Designing a minibinder for a Vibrio lectin domain

A histidine sits on a strand of the target, an H-type lectin domain-containing protein from Vibrio, in a site it shares with a glutamate, a lysine and a phenylalanine. A 90-residue helical minibinder lies across them. Every structure and binding outcome here comes from computation, not measurement.

Target sequence: MTQLIGKVSSSGTVEIGSGFQSEKHSNGLYKVFFDSGKFTSTPVVIATPDTSDFSSETYTVSVSLKNVSTSGFTLSIENLSGDTKEAAFNFVAYS

Starting binder: QNFAKDLKEGQRLLDLLQAILEKHGMSGSVYSAKSLKNLARKYPKYAEDFSAIAVDMRALNRAVANRDPMASQFLLDMMASIRKLIAKLQ

Predicted starting complex, target first:
């Protein structure tokens, strides 16, 4: 069993964790790159936004995972209207 | 098969983007993720566009090096990011 746990900032930088790198692709779209050889089979990825810095009104965003592979994953963040939004996110990857 | 065809098209799109940048008087290379990040810093008006291509190129190159079958999808993503910037610069 192989596990990665991490937090990525809204700007796409790694805040917590190791064994991966991350970049912001564009507004609300992020790519996480697992270190080479970390996963030999496609992991399950669970991610959730961290909206701690959002305004006091409930501001709902959702995450979508794309292109999950042994190399990494792509994550997009959108509000209920479908607009891309920047937010930090936490993830766990298990294989 | 499809990957080789798409790779050839991706290379054509990069060559086209490079030529368009030169016509606009923009100096720098589109042929590496690092040089694209440098372009993003140098030309703030297109910073997000150059960064997106750079990140897609990194994802593609890593997938190819790892023999990751997702390389095909990452190539399509990079081509889309390139086409988006080309459309802006017309």
């Amino acid at each position: 069993m192989t596990q990665l746990i991490g937090k990525v900032s809204s700007s796409g930088t790694v805040e917590i964790g190791s064994g991966f790198q991350s970049e912001k692709h564009s507004n609300g779209l992020y790519k996480v790159f697992f270190d080479s050889g970390k996963f030999t089979s496609t992991p399950v990825v669970i991610a959730t936004p961290d909206t701690s810095d959002f305004s006091s009104e409930t501001y709902t965003v959702s995450v979508s995972l794309k292109n999950v592979s042994t190399s990494g994953f792509t994550l997009s963040i959108e509000n209920l209207s479908g607009d891309t939004k920047e937010a930090a996110f936490n993830f766990v990857a298990y294989s | 098969q499809n990957f080789a065809k798409d790779l050839k098209e991706g290379q054509r799109l990069l060559d086209l983007l490079q030529a368009i940048l030169e016509k606009h008087g923009m100096s720098g290379s589109v042929y590496s993720a690092k040089s694209l990040k440098n372009l993003a810093r140098k030309y703030p008006k297109y910073a997000e566009d150059f960064s997106a291509i750079a990140v897609d190129m990194r994802a593609l190159n890593r997938a190819v090096a790892n023999r990751d079958p997702m390389a095909s999808q990452f190539l399509l993503d990079m081509m889309a990011s390139i086409r988006k910037l080309i459309a802006k610069l017309q």

Each round makes replacements in the reference, the best binder so far, and is judged against it.

Round 1. Binder Glu48 contacts target Ser26 and Asn27, Val55 rests on target Glu23, His25 and Lys31, and Arg62 meets target Phe33 and Phe34. Gain, loss or no change from E48Q, V55M and R62L?

Prediction: Loss. The binder has no reliable placement. Leucine cannot supply arginine's hydrogen bond to the Phe34 backbone, but any of the replacements could be responsible.

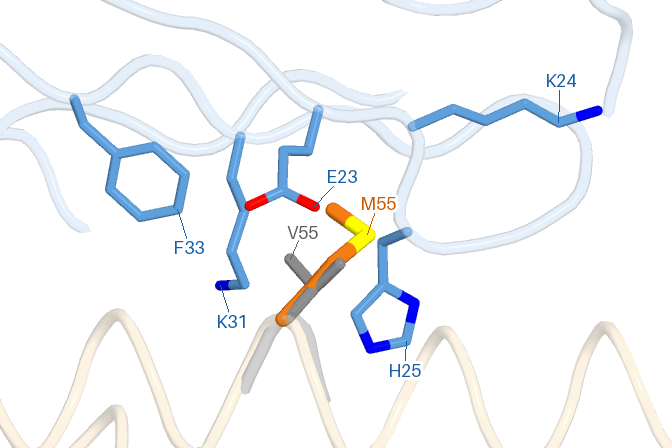
V55M overlaid on the earlier pose, old side chain gray and new orange, with target Glu23, Lys24, His25, Lys31 and Phe33 in blue. Each close-up shows one of several predicted models, with close polar atoms joined by dashes; some don't hold up in repeat predictions, and the text doesn't count them.

Round 2. Binder Ala59 lies against target Lys31. Does A59S improve complementarity at the interface?

Prediction: No, modelled binding worsens. The docking becomes uncertain, perhaps because a hydroxyl is costly to bury against lysine's hydrocarbon stem.

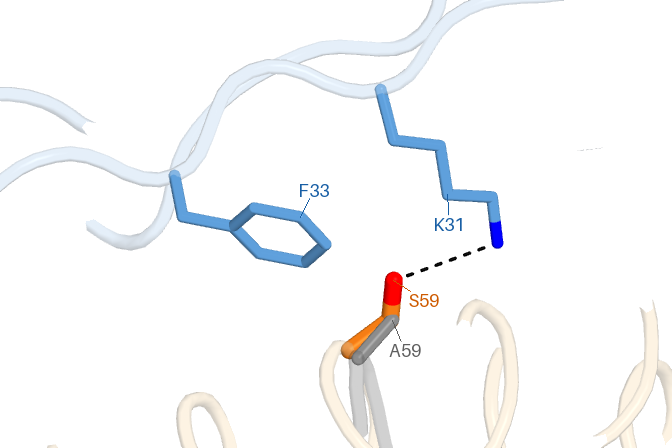
A59S beside target Lys31 and Phe33.

Round 3. Binder Ser51 grazes target Lys24 and His25, Asp56 bonds to target His25 and Lys31, and Asp68 hydrogen-bonds to target Ser69 and Ser71. Do S51Y, D56N and D68T make a better or a worse binder?

Prediction: A worse binder. No dependable arrangement emerges. Removing two carboxylates or adding a bulky ring could each explain this.

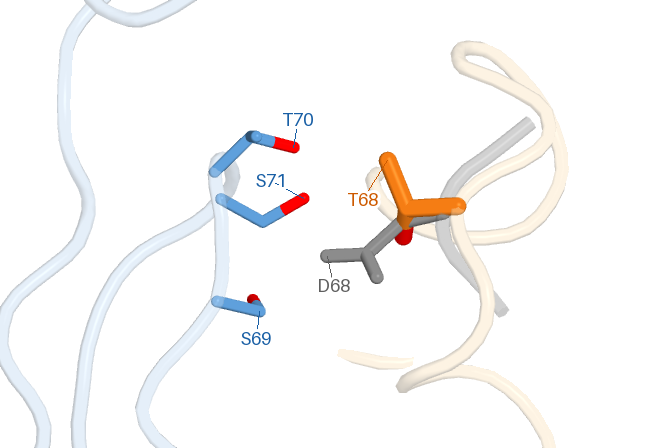
D68T overlaid on the earlier pose, with target Ser69, Thr70 and Ser71.

Round 4. Binder Arg62 leans on target Phe33 and hydrogen-bonds to the Phe34 backbone. Does R62Y damage binding?

Prediction: It doesn't; computed binding improves, and R62Y is kept. Tyrosine retains both contacts, touches target Ser71 and bonds to the Ser36 backbone. Binder Ala59 now reaches Phe33, though Asp56 loses its salt bridge to target Lys31. A ring tipped with a hydroxyl probably suits this partly aromatic, partly polar patch.

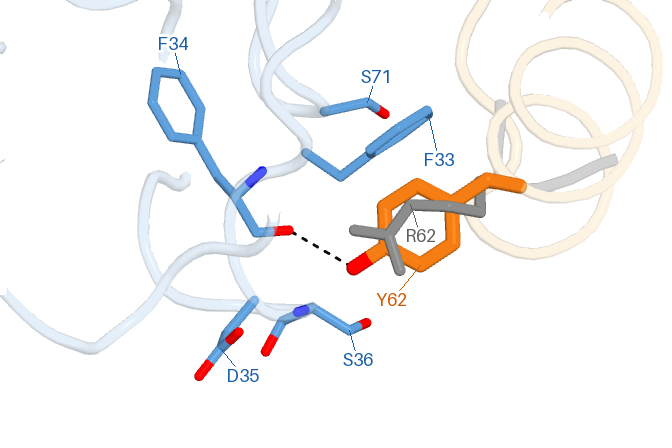
R62Y among target Phe33, Phe34, Ser36 and Ser71.

Round 5. Binder Ser51 only brushes target Lys24 and His25. Does the binder do better with S51T?

Prediction: Yes, better, and S51T joins the reference. Threonine touches the same residues just as lightly, so the contacts don't explain the gain.

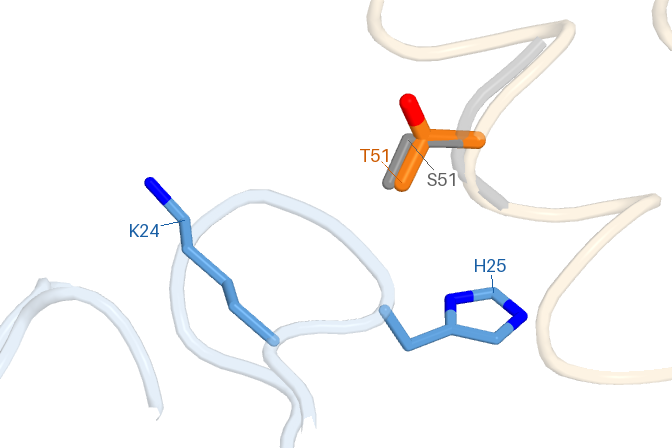
S51T near target Lys24 and His25.

Round 6. Binder Val55 nestles among target Glu23, His25 and Lys31. Does the V55I variant lose or gain affinity?

Prediction: It loses predicted affinity, so valine stays. Isoleucine has the same partners, and its extra carbon may simply fit less comfortably.

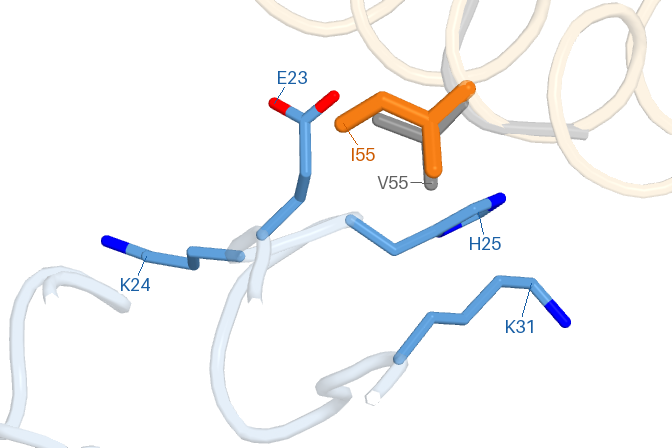
V55I with target Glu23, Lys24, His25 and Lys31.

Round 7. Binder Asp56 presses against target His25 and hydrogen-bonds to it. Gain, loss or no change from D56S?

Prediction: A large loss. The complex can no longer be placed reliably. Serine, shorter and uncharged, probably cannot hold the histidine as aspartate does.

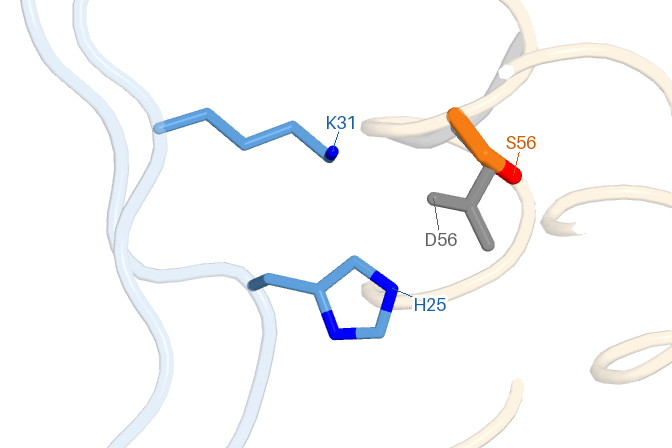
D56S overlaid on the earlier pose, with target His25 and Lys31.

Round 8. Binder Ala52 sits so close to target His25 that their backbones share a hydrogen bond. Does A52L improve complementarity?

Prediction: No, modelled binding worsens sharply. The binder finds no settled position, likely because leucine forces the backbones apart.

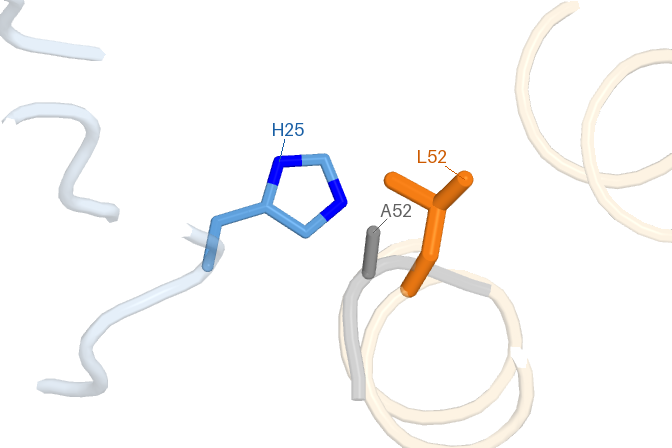
A52L beside target His25.

Round 9. Binder Phe74 rests against target Asn67. Could you assess whether F74Q makes a better or a worse binder?

Prediction: A better binder, which becomes the reference. Glutamine hydrogen-bonds to target Lys31, binder Asp56 and Asp77 regain salt bridges to that lysine, and binder Gln73 takes up contact with Asn67. An amide seems to support this polar network better than a hydrophobic ring.

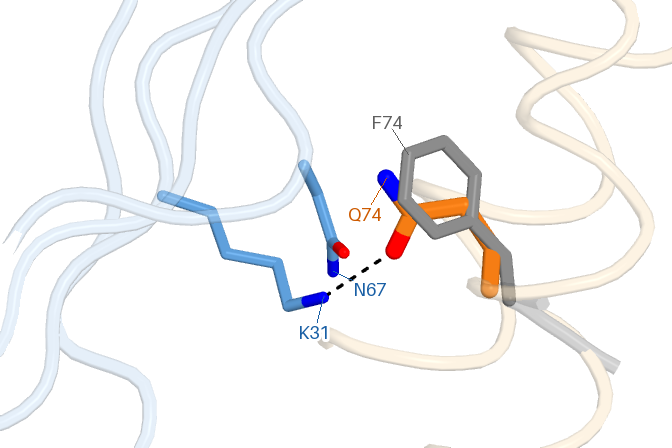
F74Q with target Lys31 and Asn67.

Round 10. Binder Ala63 is just within reach of target Ser71. Does A63V damage binding?

Prediction: It doesn't; computed binding is about the same, and the reference stands. Valine's contact is equally faint. Binder Asn66 switches its hydrogen bond from target Ser36 to Ser71, while binder Asp68 and Gln73 lose some packing, apparently at little net cost.

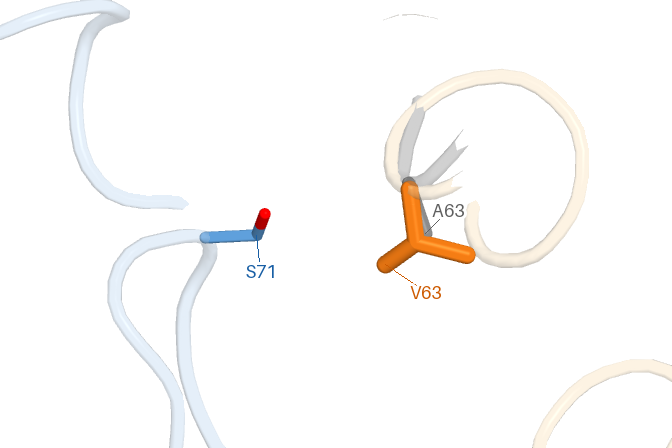
A63V near target Ser71.

Round 11. Binder Ala52 and Val55 both contact target His25, while Arg58 hydrogen-bonds to target Gln21, pairs with Glu23 and lies along Phe33. Does the binder do better with A52D, V55I and R58K?

Prediction: No, far worse. Its placement is unresolved. V55I is unfavorable alone, aspartate may crowd His25, and lysine lacks arginine's broad bonding group, but their shares cannot be separated.

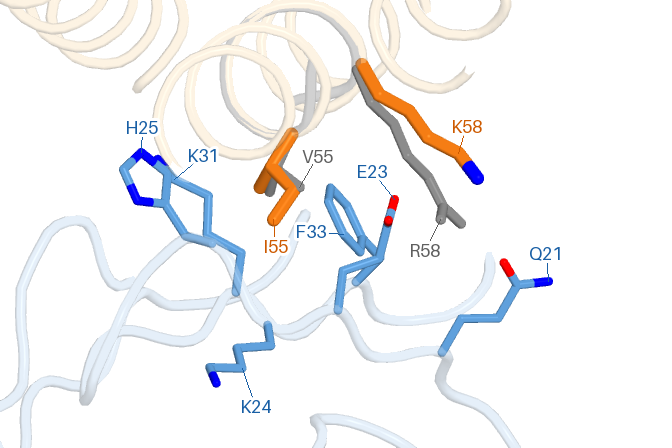
V55I and R58K overlaid on the earlier pose, with target Gln21, Glu23, His25, Lys31 and Phe33.

Round 12. Binder Lys45 has no lasting target contact, Ala52 hugs target His25, and Gln74 bonds to target Lys31. Is affinity lost or gained with K45E, A52D and Q74D?

Prediction: Expected affinity falls steeply, with no trustworthy docking. Crowding at binder position 52 is one possible cause, and the added negative charge is another.

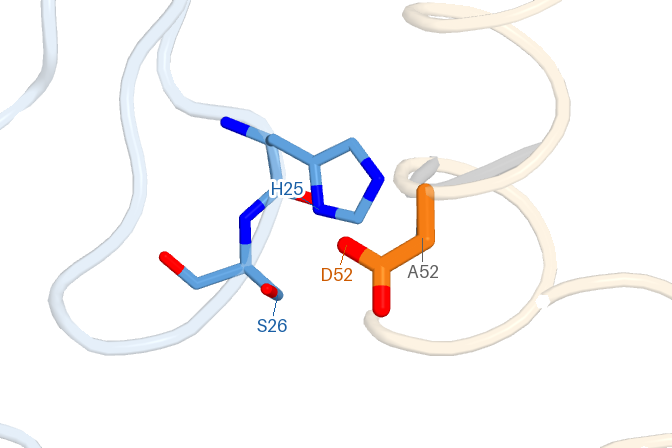
A52D overlaid on the earlier pose, with target His25 and Ser26.

Round 13. Binder Ala52 fits closely against target His25. Gain, loss or no change from A52Q?

Prediction: A large loss. The binding arrangement is again unclear. Since polar glutamine fares like nonpolar leucine, size is the likely problem.

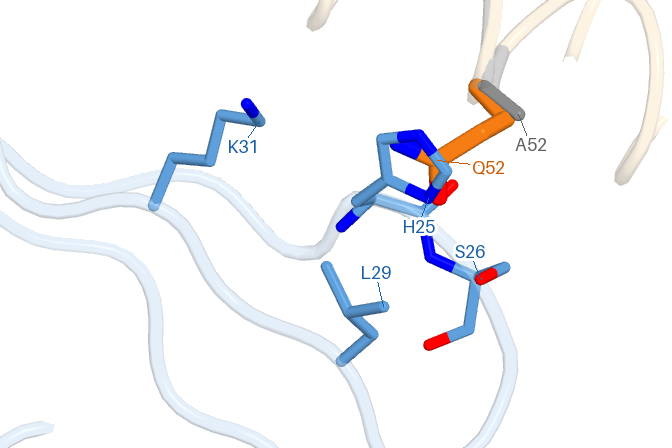
A52Q overlaid on the earlier pose, with target His25, Ser26, Leu29 and Lys31.

Round 14. Binder Lys37 reaches from the second helix to form a salt bridge with target Glu23. Does K37Y improve complementarity?

Prediction: No, modelled binding worsens greatly. Tyrosine only skims Glu23, and binder Ala59 and Asp77 lose contacts with target Lys31 and Lys66, respectively. The glutamate appears to need a positive partner here.

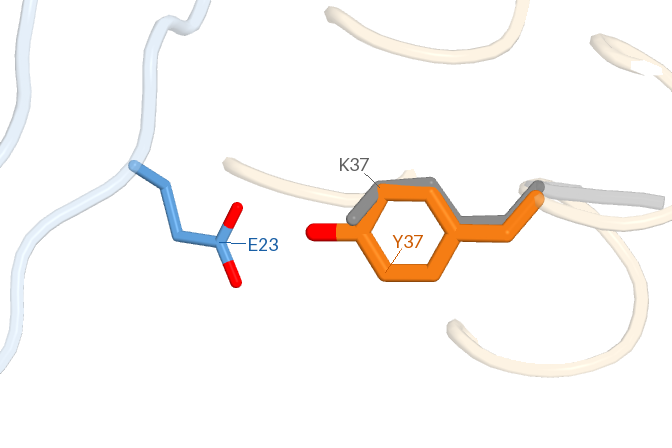
K37Y beside target Glu23.

Round 15. Binder Ile20 and Glu22, in the first helix, make no persistent target contact, and Ala63 grazes target Ser71. Do I20L, E22D and A63V make a better or a worse binder?

Prediction: A better binder, and all three are kept. The contacts shift as with A63V alone, which is neutral. That points to the first-helix pair, alone or together with valine, but neither engages the target steadily, so the gain is unexplained.

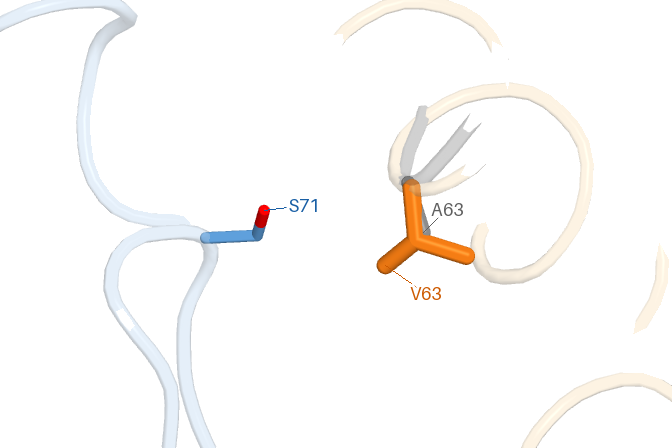
A63V alongside target Ser71.

Round 16. Binder Ala52 adjoins target His25, Arg58 spans target Gln21, Glu23 and Phe33, and Asp77 bonds to target Lys31 and Asn67. Do A52L, R58N and D77K damage binding?

Prediction: They do; computed binding suffers badly, leaving no credible placement. A52L is very harmful alone. Removing arginine's charge and putting a lysine near target Lys31 may add to the harm.

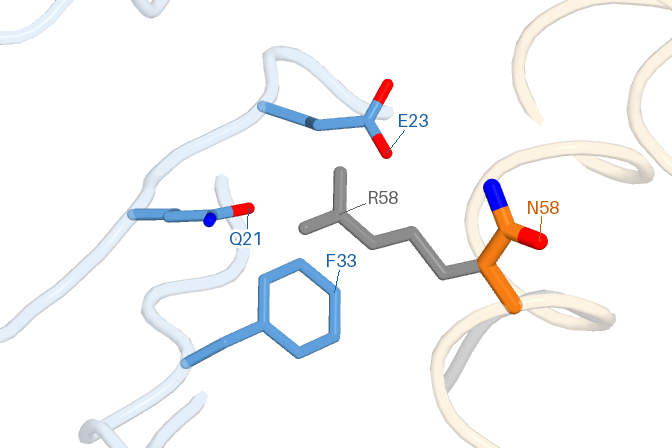
R58N overlaid on the earlier pose, with target Gln21, Glu23 and Phe33.

The best design is the reference from round 15, predicted to be far better than the start, with a confidently modelled interface. It carries I20L, E22D, S51T, R62Y, A63V and F74Q.

Final binder: QNFAKDLKEGQRLLDLLQALLDKHGMSGSVYSAKSLKNLARKYPKYAEDFTAIAVDMRALNYVVANRDPMASQQLLDMMASIRKLIAKLQ

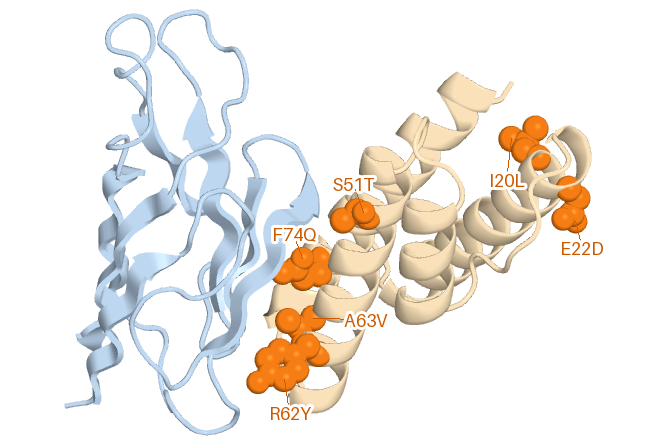
The final complex, target pale blue and binder pale orange, with side chains that differ from the start as orange spheres.

What does this target want from a binder? The predictions favor a third helix that fits closely over the target's strands, with alanine at binder position 52 against target His25, valine at 55, and alanine at 59 against target Lys31 and Phe33. They favor tyrosine at 62, covering Phe33 and bonding to nearby backbone, and threonine over serine at 51.

Around that core, they favor matched polar partners: binder Lys37 for target Glu23, binder Asp56 for target His25 and Lys31, and binder Gln74 for the same lysine. Binder Glu48, Arg58, Asp68 and Asp77 also make polar contacts, though none is tested alone. The predictions argue against more bulk at 52 or 55, serine at 59, and giving up the charges at 37 and 56.